# Side-chain changes in a minibinder against a Hypocreales PPPDE domain

The target is a PPPDE domain-containing protein from Hypocreales, possibly a single domain of it: MPGETKYKIYVAVHKGDPVDFSKFRHTGLWCVPEDGSSHYYFHVKGLTGAFAFERRKNFDPTTSRTFAKKVRVGKTRHPLTSSELSRQMESVDVLNYDAEFNCQQWVDFALRTLYHAGYLTGEQYDTGLNGMIDATMEAEDEMLA

The starting design is a helical minibinder of 69 residues: SREKAERAARQIEQMLEDFRELLRREGDPLAEIVERLPAPGAIEVMRDYYPRHNPFMLRQLQRAEEAAQ

Computed backbone of the complex, before any changes:
């Protein structure tokens, strides 16, 4: 169908931020279309209590100075438009009333949203979530060196 | 590897300290109990707490425990 494509879904994991004292690595969801059209990076940015959703068109997180690892989640089961993908990601709650909420939990919710919408399987969701968590533990904190 | 297990263990220690801070901030009656418990017992309280309150944190704990072995 016109304007529809399957997306390869990745979690981008970044190095620890010295200001946050690196108990949290920043993470975001990188969606790369099979048809070579625009790709998108979705995340929440900010600090506890003050996170804000952001969509970045044609931003490749692997080029960031803070990039640590890319975790493959999988390809969407069905094609969708970039508008529908953005709508799904914009619908994900940003829980600023919860002191434990952070960018990693936002990615969990985003993957869960795609799973519930039928774009990911439960196995893709579980594997992607576990991969993100494992990746955040595996690299040394840059600032502590 | 040994290095990976050591990082996972440090992650668990950080999670426990964050859990203690959460309980203190919320005024939860468990705060005094968890503060006095040695780490293994405090972790068990944390494991019982998160399924209802924050399943993502439980998943993080489980992955860290597996990696620390």

The site is largely helical, mixing the target's nonpolar Leu129, Met132, Ile133 and Met137 with polar and charged residues such as Lys23, Gln104, Asp126 and, in a loop, Glu100. The binder meets it mainly through helices 1 and 4. All structures here are computed, and every change in binding reflects a model's assessment of the interface rather than a measurement. Each round alters the template, the best design so far, and is compared with it.

## Round 1: D18R

If we introduce D18R, the prediction is much looser binding. Asp18, in binder helix 1, packs against the target's Lys23 and forms a salt bridge with it. Arginine puts like charges together, a probable reason why the model cannot place the variant confidently. The template keeps Asp18.

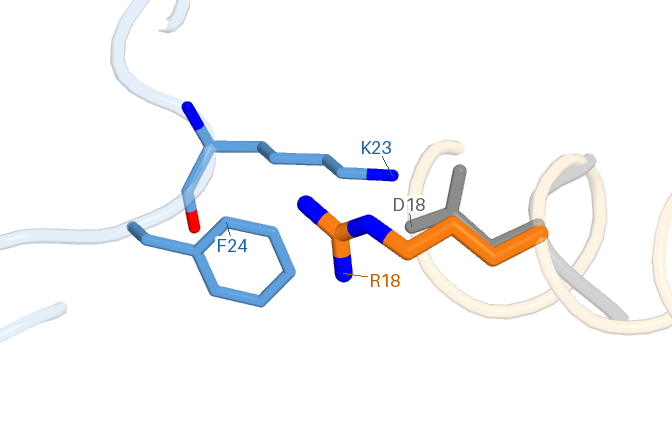
D18R laid onto the template's pose near target Lys23 and Phe24, with the old side chain gray, the new one orange and target residues blue. Here and below, any dashes link polar atoms that lie close in one sampled model; the text goes by what most predictions agree on, which may be fewer bonds.

## Round 2: R59F

The predicted effect of R59F on affinity is strongly detrimental. From binder helix 4, Arg59 forms a salt bridge with the target's Asp126, hydrogen-bonds to Asn130 and lies against Leu129 and Ile133. Phenylalanine could offer nonpolar surface but neither polar interaction. No reliable pose emerges, and arginine stays.

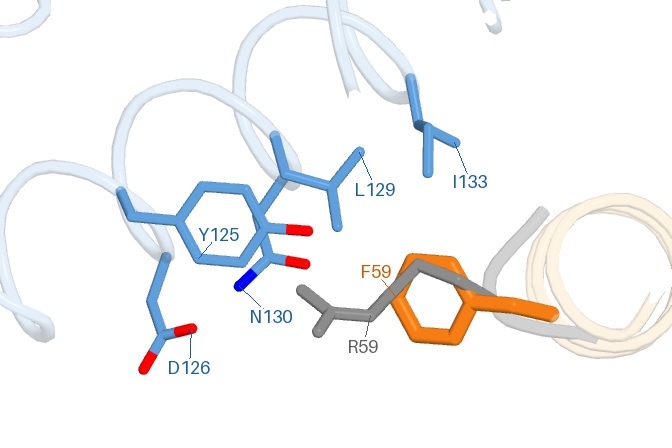
R59F beside target Asp126, Leu129, Asn130 and Ile133.

## Round 3: A64L

In the model, A64L appears to compromise binding severely. Ala64, in binder helix 4, only grazes the target's Met137, whereas leucine packs against it. However, the binder's Tyr50 loses its hydrogen bond and packing with target Glu100, and its Lys4 leaves Glu138. The added bulk may shift the binder at the expense of these contacts. Alanine is retained.

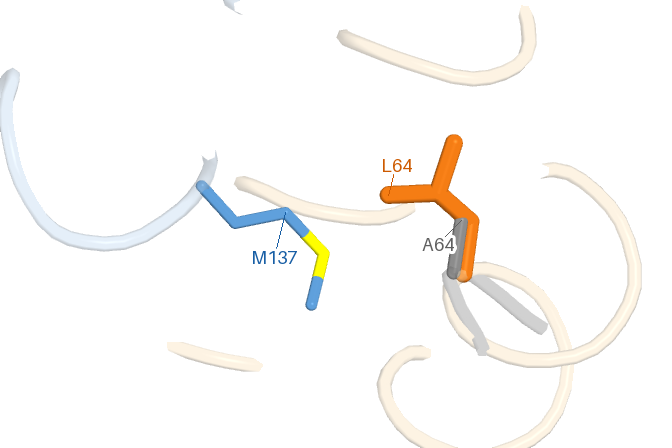
A64L next to target Met137.

## Round 4: Q60L

Q60L is a large predicted loss for binding. Gln60, in binder helix 4, hydrogen-bonds to the target's Gln104 while resting on Ile133. Leucine is similar in size but has no amide, which suggests that nonpolar contact alone is insufficient here. The variant's placement is uncertain, and the change is dropped.

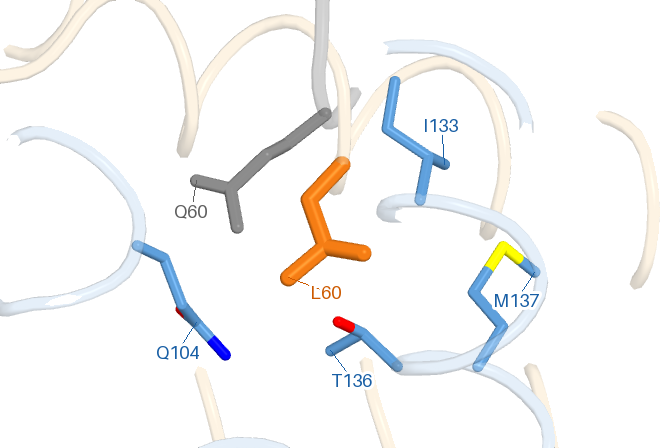
Q60L among target Gln104, Ile133, Thr136 and Met137.

## Round 5: R63S

With R63S introduced, the computed affinity of the binder for the target falls sharply. Arg63, also in binder helix 4, stretches over the target's Asn130 and Ile133 to form a salt bridge with Asp134. Serine, short and uncharged, can probably replace neither the packing nor the ion pair. The model settles on no dependable arrangement, and Arg63 remains.

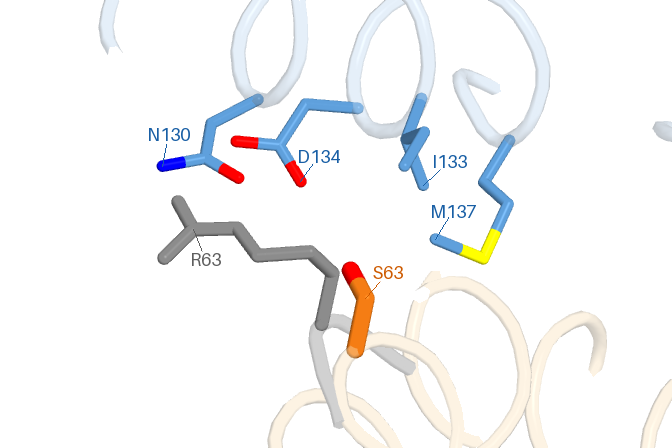
R63S near target Asn130, Ile133 and Asp134.

## Round 6: R59S

The R59S variant shows far poorer predicted binding, again without a trustworthy pose. Serine is polar, but lacks the charge to pair with target Asp126 and the length to cover Leu129 and Ile133. Since neither a large ring nor a small hydroxyl substitutes, the position seems to need arginine's combination of reach and charge. The template is unchanged.

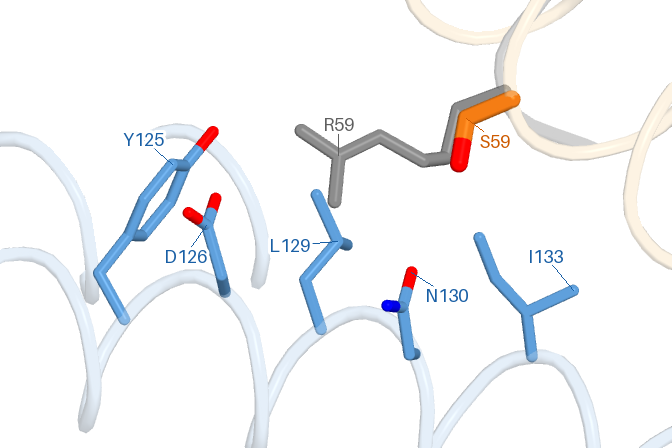
R59S laid onto the template's pose beside target Asp126, Leu129, Asn130 and Ile133.

## Round 7: R7I

If we introduce R7I, we can expect steady binding. Arg7, in binder helix 1, packs against the target's Glu140, and isoleucine does the same. Although their charges are opposite, arginine and this glutamate form no salt bridge in the template, which may explain why the charge is dispensable. With no clear advantage to the change, Arg7 stays.

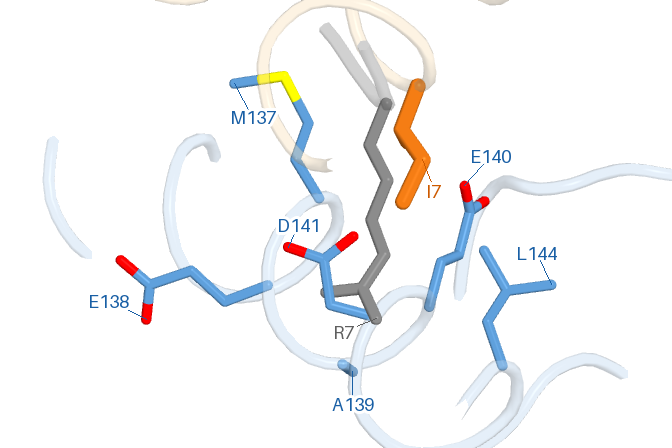
R7I near target Met137, Glu138, Glu140 and Asp141.

## Round 8: M57K

The predicted effect of M57K on affinity is beneficial. Met57, in binder helix 4, makes only marginal contact with the target's Glu100, whereas lysine packs against it. A flexible, positive side chain plausibly suits this acidic neighbour, although no salt bridge is seen. The binder's Lys4 loses its contact with target Glu138, yet the variant comes out ahead and becomes the template.

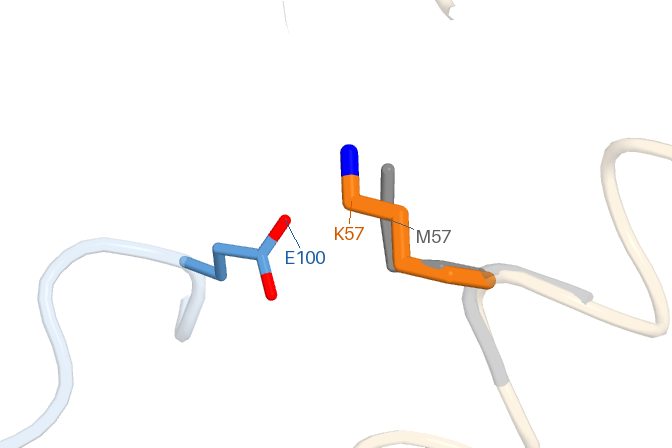
M57K beside target Glu100.

## Round 9: F56I

According to the calculation, F56I weakens binding greatly. Phe56, in binder helix 4, nestles among the target's Gln104, Gln105, Asp108, Leu129, Met132 and Ile133. Isoleucine reaches only the glutamines, suggesting that it is too small to fill this space.

Elsewhere, binder Gln11 trades its hydrogen bond to target Ser22 for one to the Met137 backbone, and binder Arg25 gains a salt bridge with Glu100 while Tyr50 loses hold of that residue. The new contacts do not compensate, and Phe56 is kept.

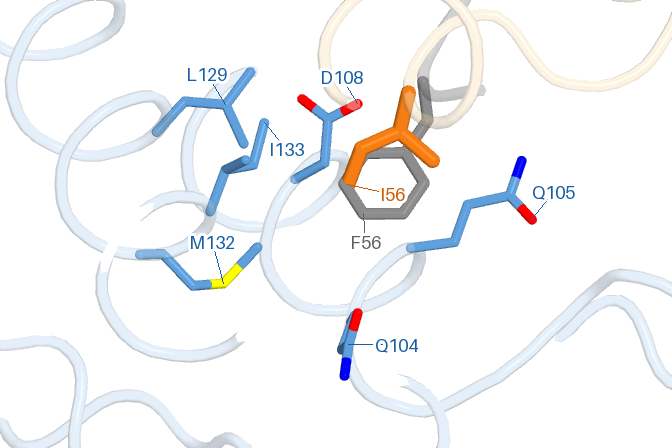
F56I among target Gln104, Gln105, Asp108, Leu129, Met132 and Ile133.

## Round 10: F56L + Q60F + R63Q

Together, F56L + Q60F + R63Q amount to a heavy loss for modelled binding. In binder helix 4, Leu56 preserves the phenylalanine's contacts except that with target Asp108. Phe60 packs on Ile133 and Thr136 but gives up the hydrogen bond to Gln104. Gln63 still lies on Asn130 and Ile133, with hydrogen bonds to Asp134 and the Asn130 backbone in place of the salt bridge.

The binder's Lys57 gains a salt bridge with target Glu100, but its Tyr50 detaches from that residue and its Asn54 no longer bonds to Gln105. The outcome cannot be assigned to any one change, and none is carried forward.

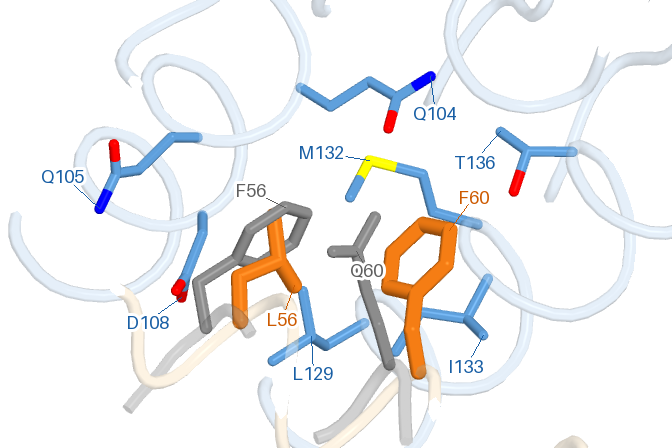
F56L and Q60F with target Gln104, Asp108, Leu129, Met132, Ile133 and Thr136.

## Round 11: K57H

With K57H introduced, predicted affinity drops steeply. Histidine, shorter than lysine and mostly uncharged, scarcely reaches the target's Glu100. The binder's Tyr50 also loses its hydrogen bond and packing there, while its Arg10 gains contact with target Met143. Methionine made little contact from this position too, so lysine's length and charge together may be what suits it. Lys57 stays.

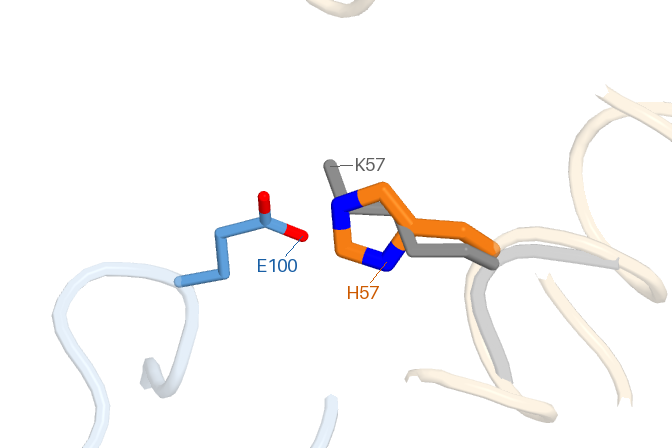
K57H beside target Glu100.

## Round 12: E3A + Q11V + E17A

The E3A + Q11V + E17A variant shows better predicted binding. All three positions lie in binder helix 1. Valine gives up Gln11's hydrogen bond to the target's Ser22 but still packs on Met137, a fitting nonpolar partner. Positions 3 and 17 have no stable target contact before or after, though alanine favors helices and removes negative charge from the binder of an acidic site. Any of these effects could contribute, and the three changes enter the template together.

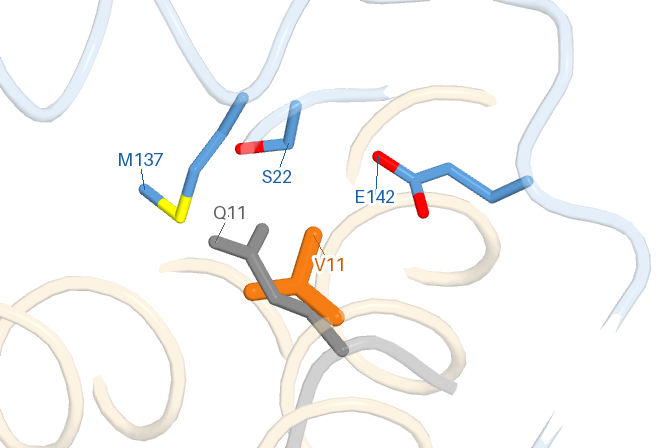
Q11V near target Ser22, Met137 and Glu142.

## Round 13: A8G

If we introduce A8G, the expected result is steady binding. Neither alanine nor glycine at this position in binder helix 1 makes lasting contact with the target. Glycine generally destabilizes helices, but any such cost does not show in the modelled interface. The template retains Ala8.

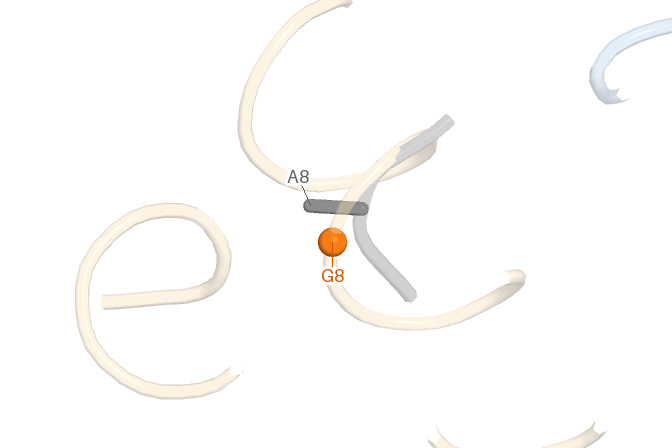
A8G, with no target residue close enough to be drawn.

## Round 14: I33E

The computed effect of I33E on affinity is beneficial. Position 33 lies in binder helix 2, and neither isoleucine nor glutamate engages the target steadily, so the contacts do not explain the result. An indirect effect on the binder's own structure is possible. Glu33 joins the template.

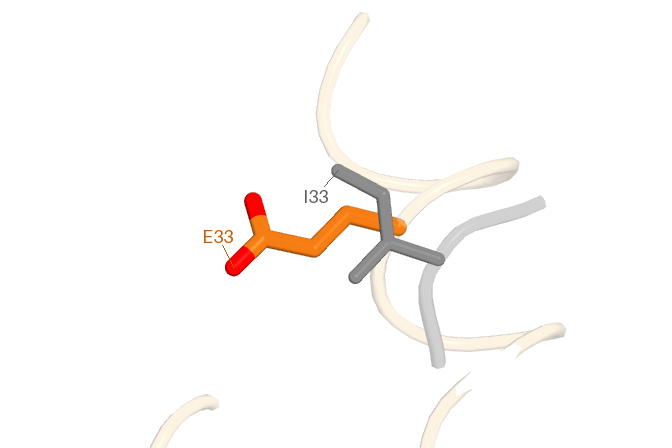
I33E, with no target residue near enough to show.

## Round 15: V34A

In the prediction, V34A appears to be neutral. This neighbouring position in binder helix 2 has no persistent target contact with either residue, so shortening the side chain takes nothing directly from the interface. Val34 is left in place.

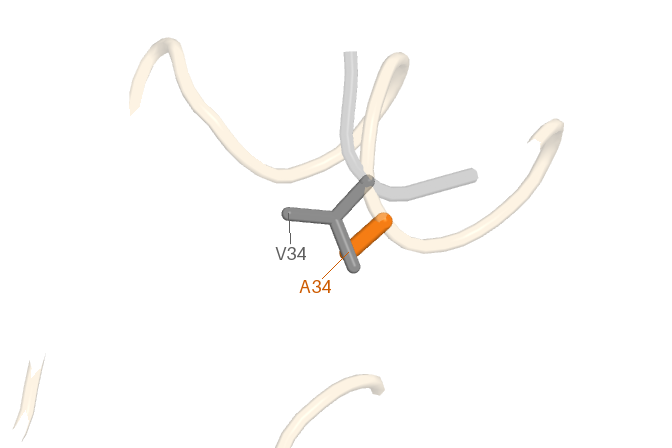
V34A, with no target residue within drawing distance.

## Round 16: R25A

R25A is predicted to be binding-neutral. Arg25, in binder helix 1, just brushes the target's Ala99, and alanine makes no regular contact. Such a glancing touch probably contributes little, and the salt bridge to Glu100 seen in the F56I variant is absent from the template. The change is not adopted.

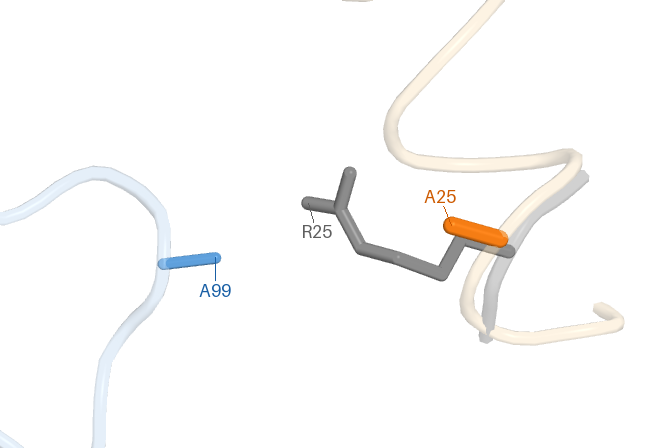
R25A near target Ala99.

## Round 17: P55S

With P55S introduced, modelled affinity holds about steady. Pro55, at the start of binder helix 4, lies at the edge of contact with the target's Arg112, and serine forms a hydrogen bond to it. The bond brings no clear gain, perhaps because water competes for such peripheral polar groups. Proline stays.

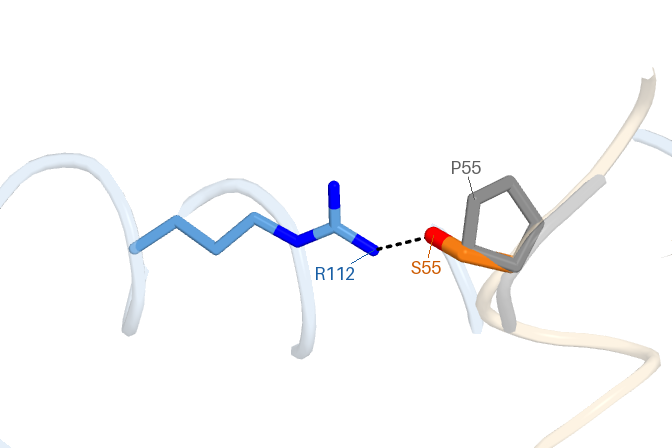
P55S beside target Arg112.

## Round 18: F56E

The F56E variant shows much poorer predicted binding, and the model cannot position it with confidence. Glutamate replaces the binder's aromatic ring with a negative charge in a space bordered by the target's nonpolar Leu129, Met132 and Ile133 and acidic Asp108. Lost packing, the cost of burying a charge and repulsion may all contribute. Phe56 is retained.

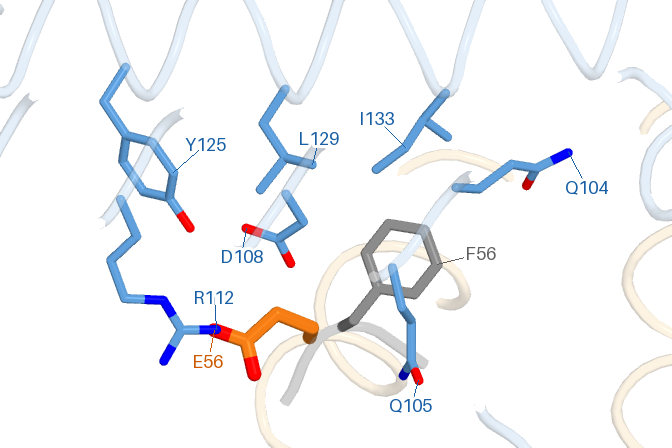
F56E among target Gln104, Gln105, Asp108, Arg112, Leu129 and Ile133.

## The final design

The best design overall is the template from round 14, carrying E3A + Q11V + E17A + I33E + M57K: SRAKAERAARVIEQMLADFRELLRREGDPLAEEVERLPAPGAIEVMRDYYPRHNPFKLRQLQRAEEAAQ

Its predicted binding is far better than that of the starting design, and its interface is modelled with confidence. The original helix 4 contacts persist. In binder helix 1, Glu6, Arg7 and Arg10 now pack on the target's Met143, Arg7 and Val11 touch Glu142, and Arg10 hydrogen-bonds to the backbone of Ala145.

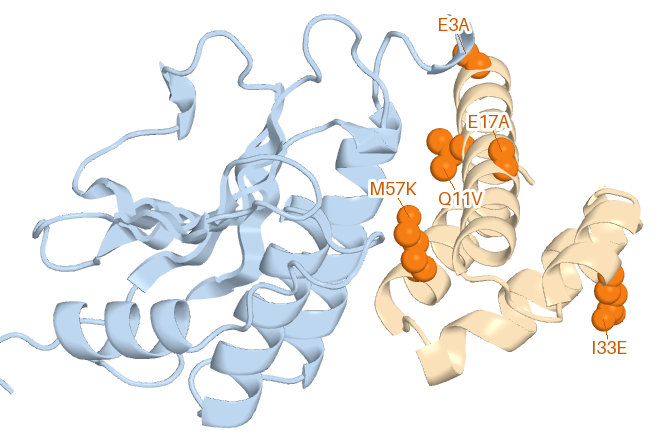
The final complex, with the target pale blue, the binder pale orange and side chains that differ from the start as orange spheres.

## What the target wants from a binder

The predictions favor an interface carried by binder helix 4. Position 56 suits phenylalanine, whose ring spans the target surface from Gln104 to Ile133. Positions 59 and 63 suit arginines, which lie across Ile133 and pair with Asp126 and Asp134, while position 60 suits a glutamine that hydrogen-bonds to Gln104. In helix 1, aspartate at position 18 complements the target's Lys23.

The target's Glu100 is another focus, met by the binder's Leu22, Tyr50, Asn54 and, preferably, a lysine at position 57. The Tyr50 contact disappears in several variants with much weaker predicted binding, so it seems worth preserving, although it is never tested alone.

The predictions disfavor a smaller or acidic residue at position 56, histidine at 57, leucine's bulk at 64, a positive charge at 18, and replacements that remove the polar interactions at 59, 60 or 63. Positions 7, 8, 25, 34 and 55 tolerate the changes tried. Glutamate at 33 is favored for reasons that remain unclear, and alanines at 3 and 17 with valine at 11 are supported only as a set.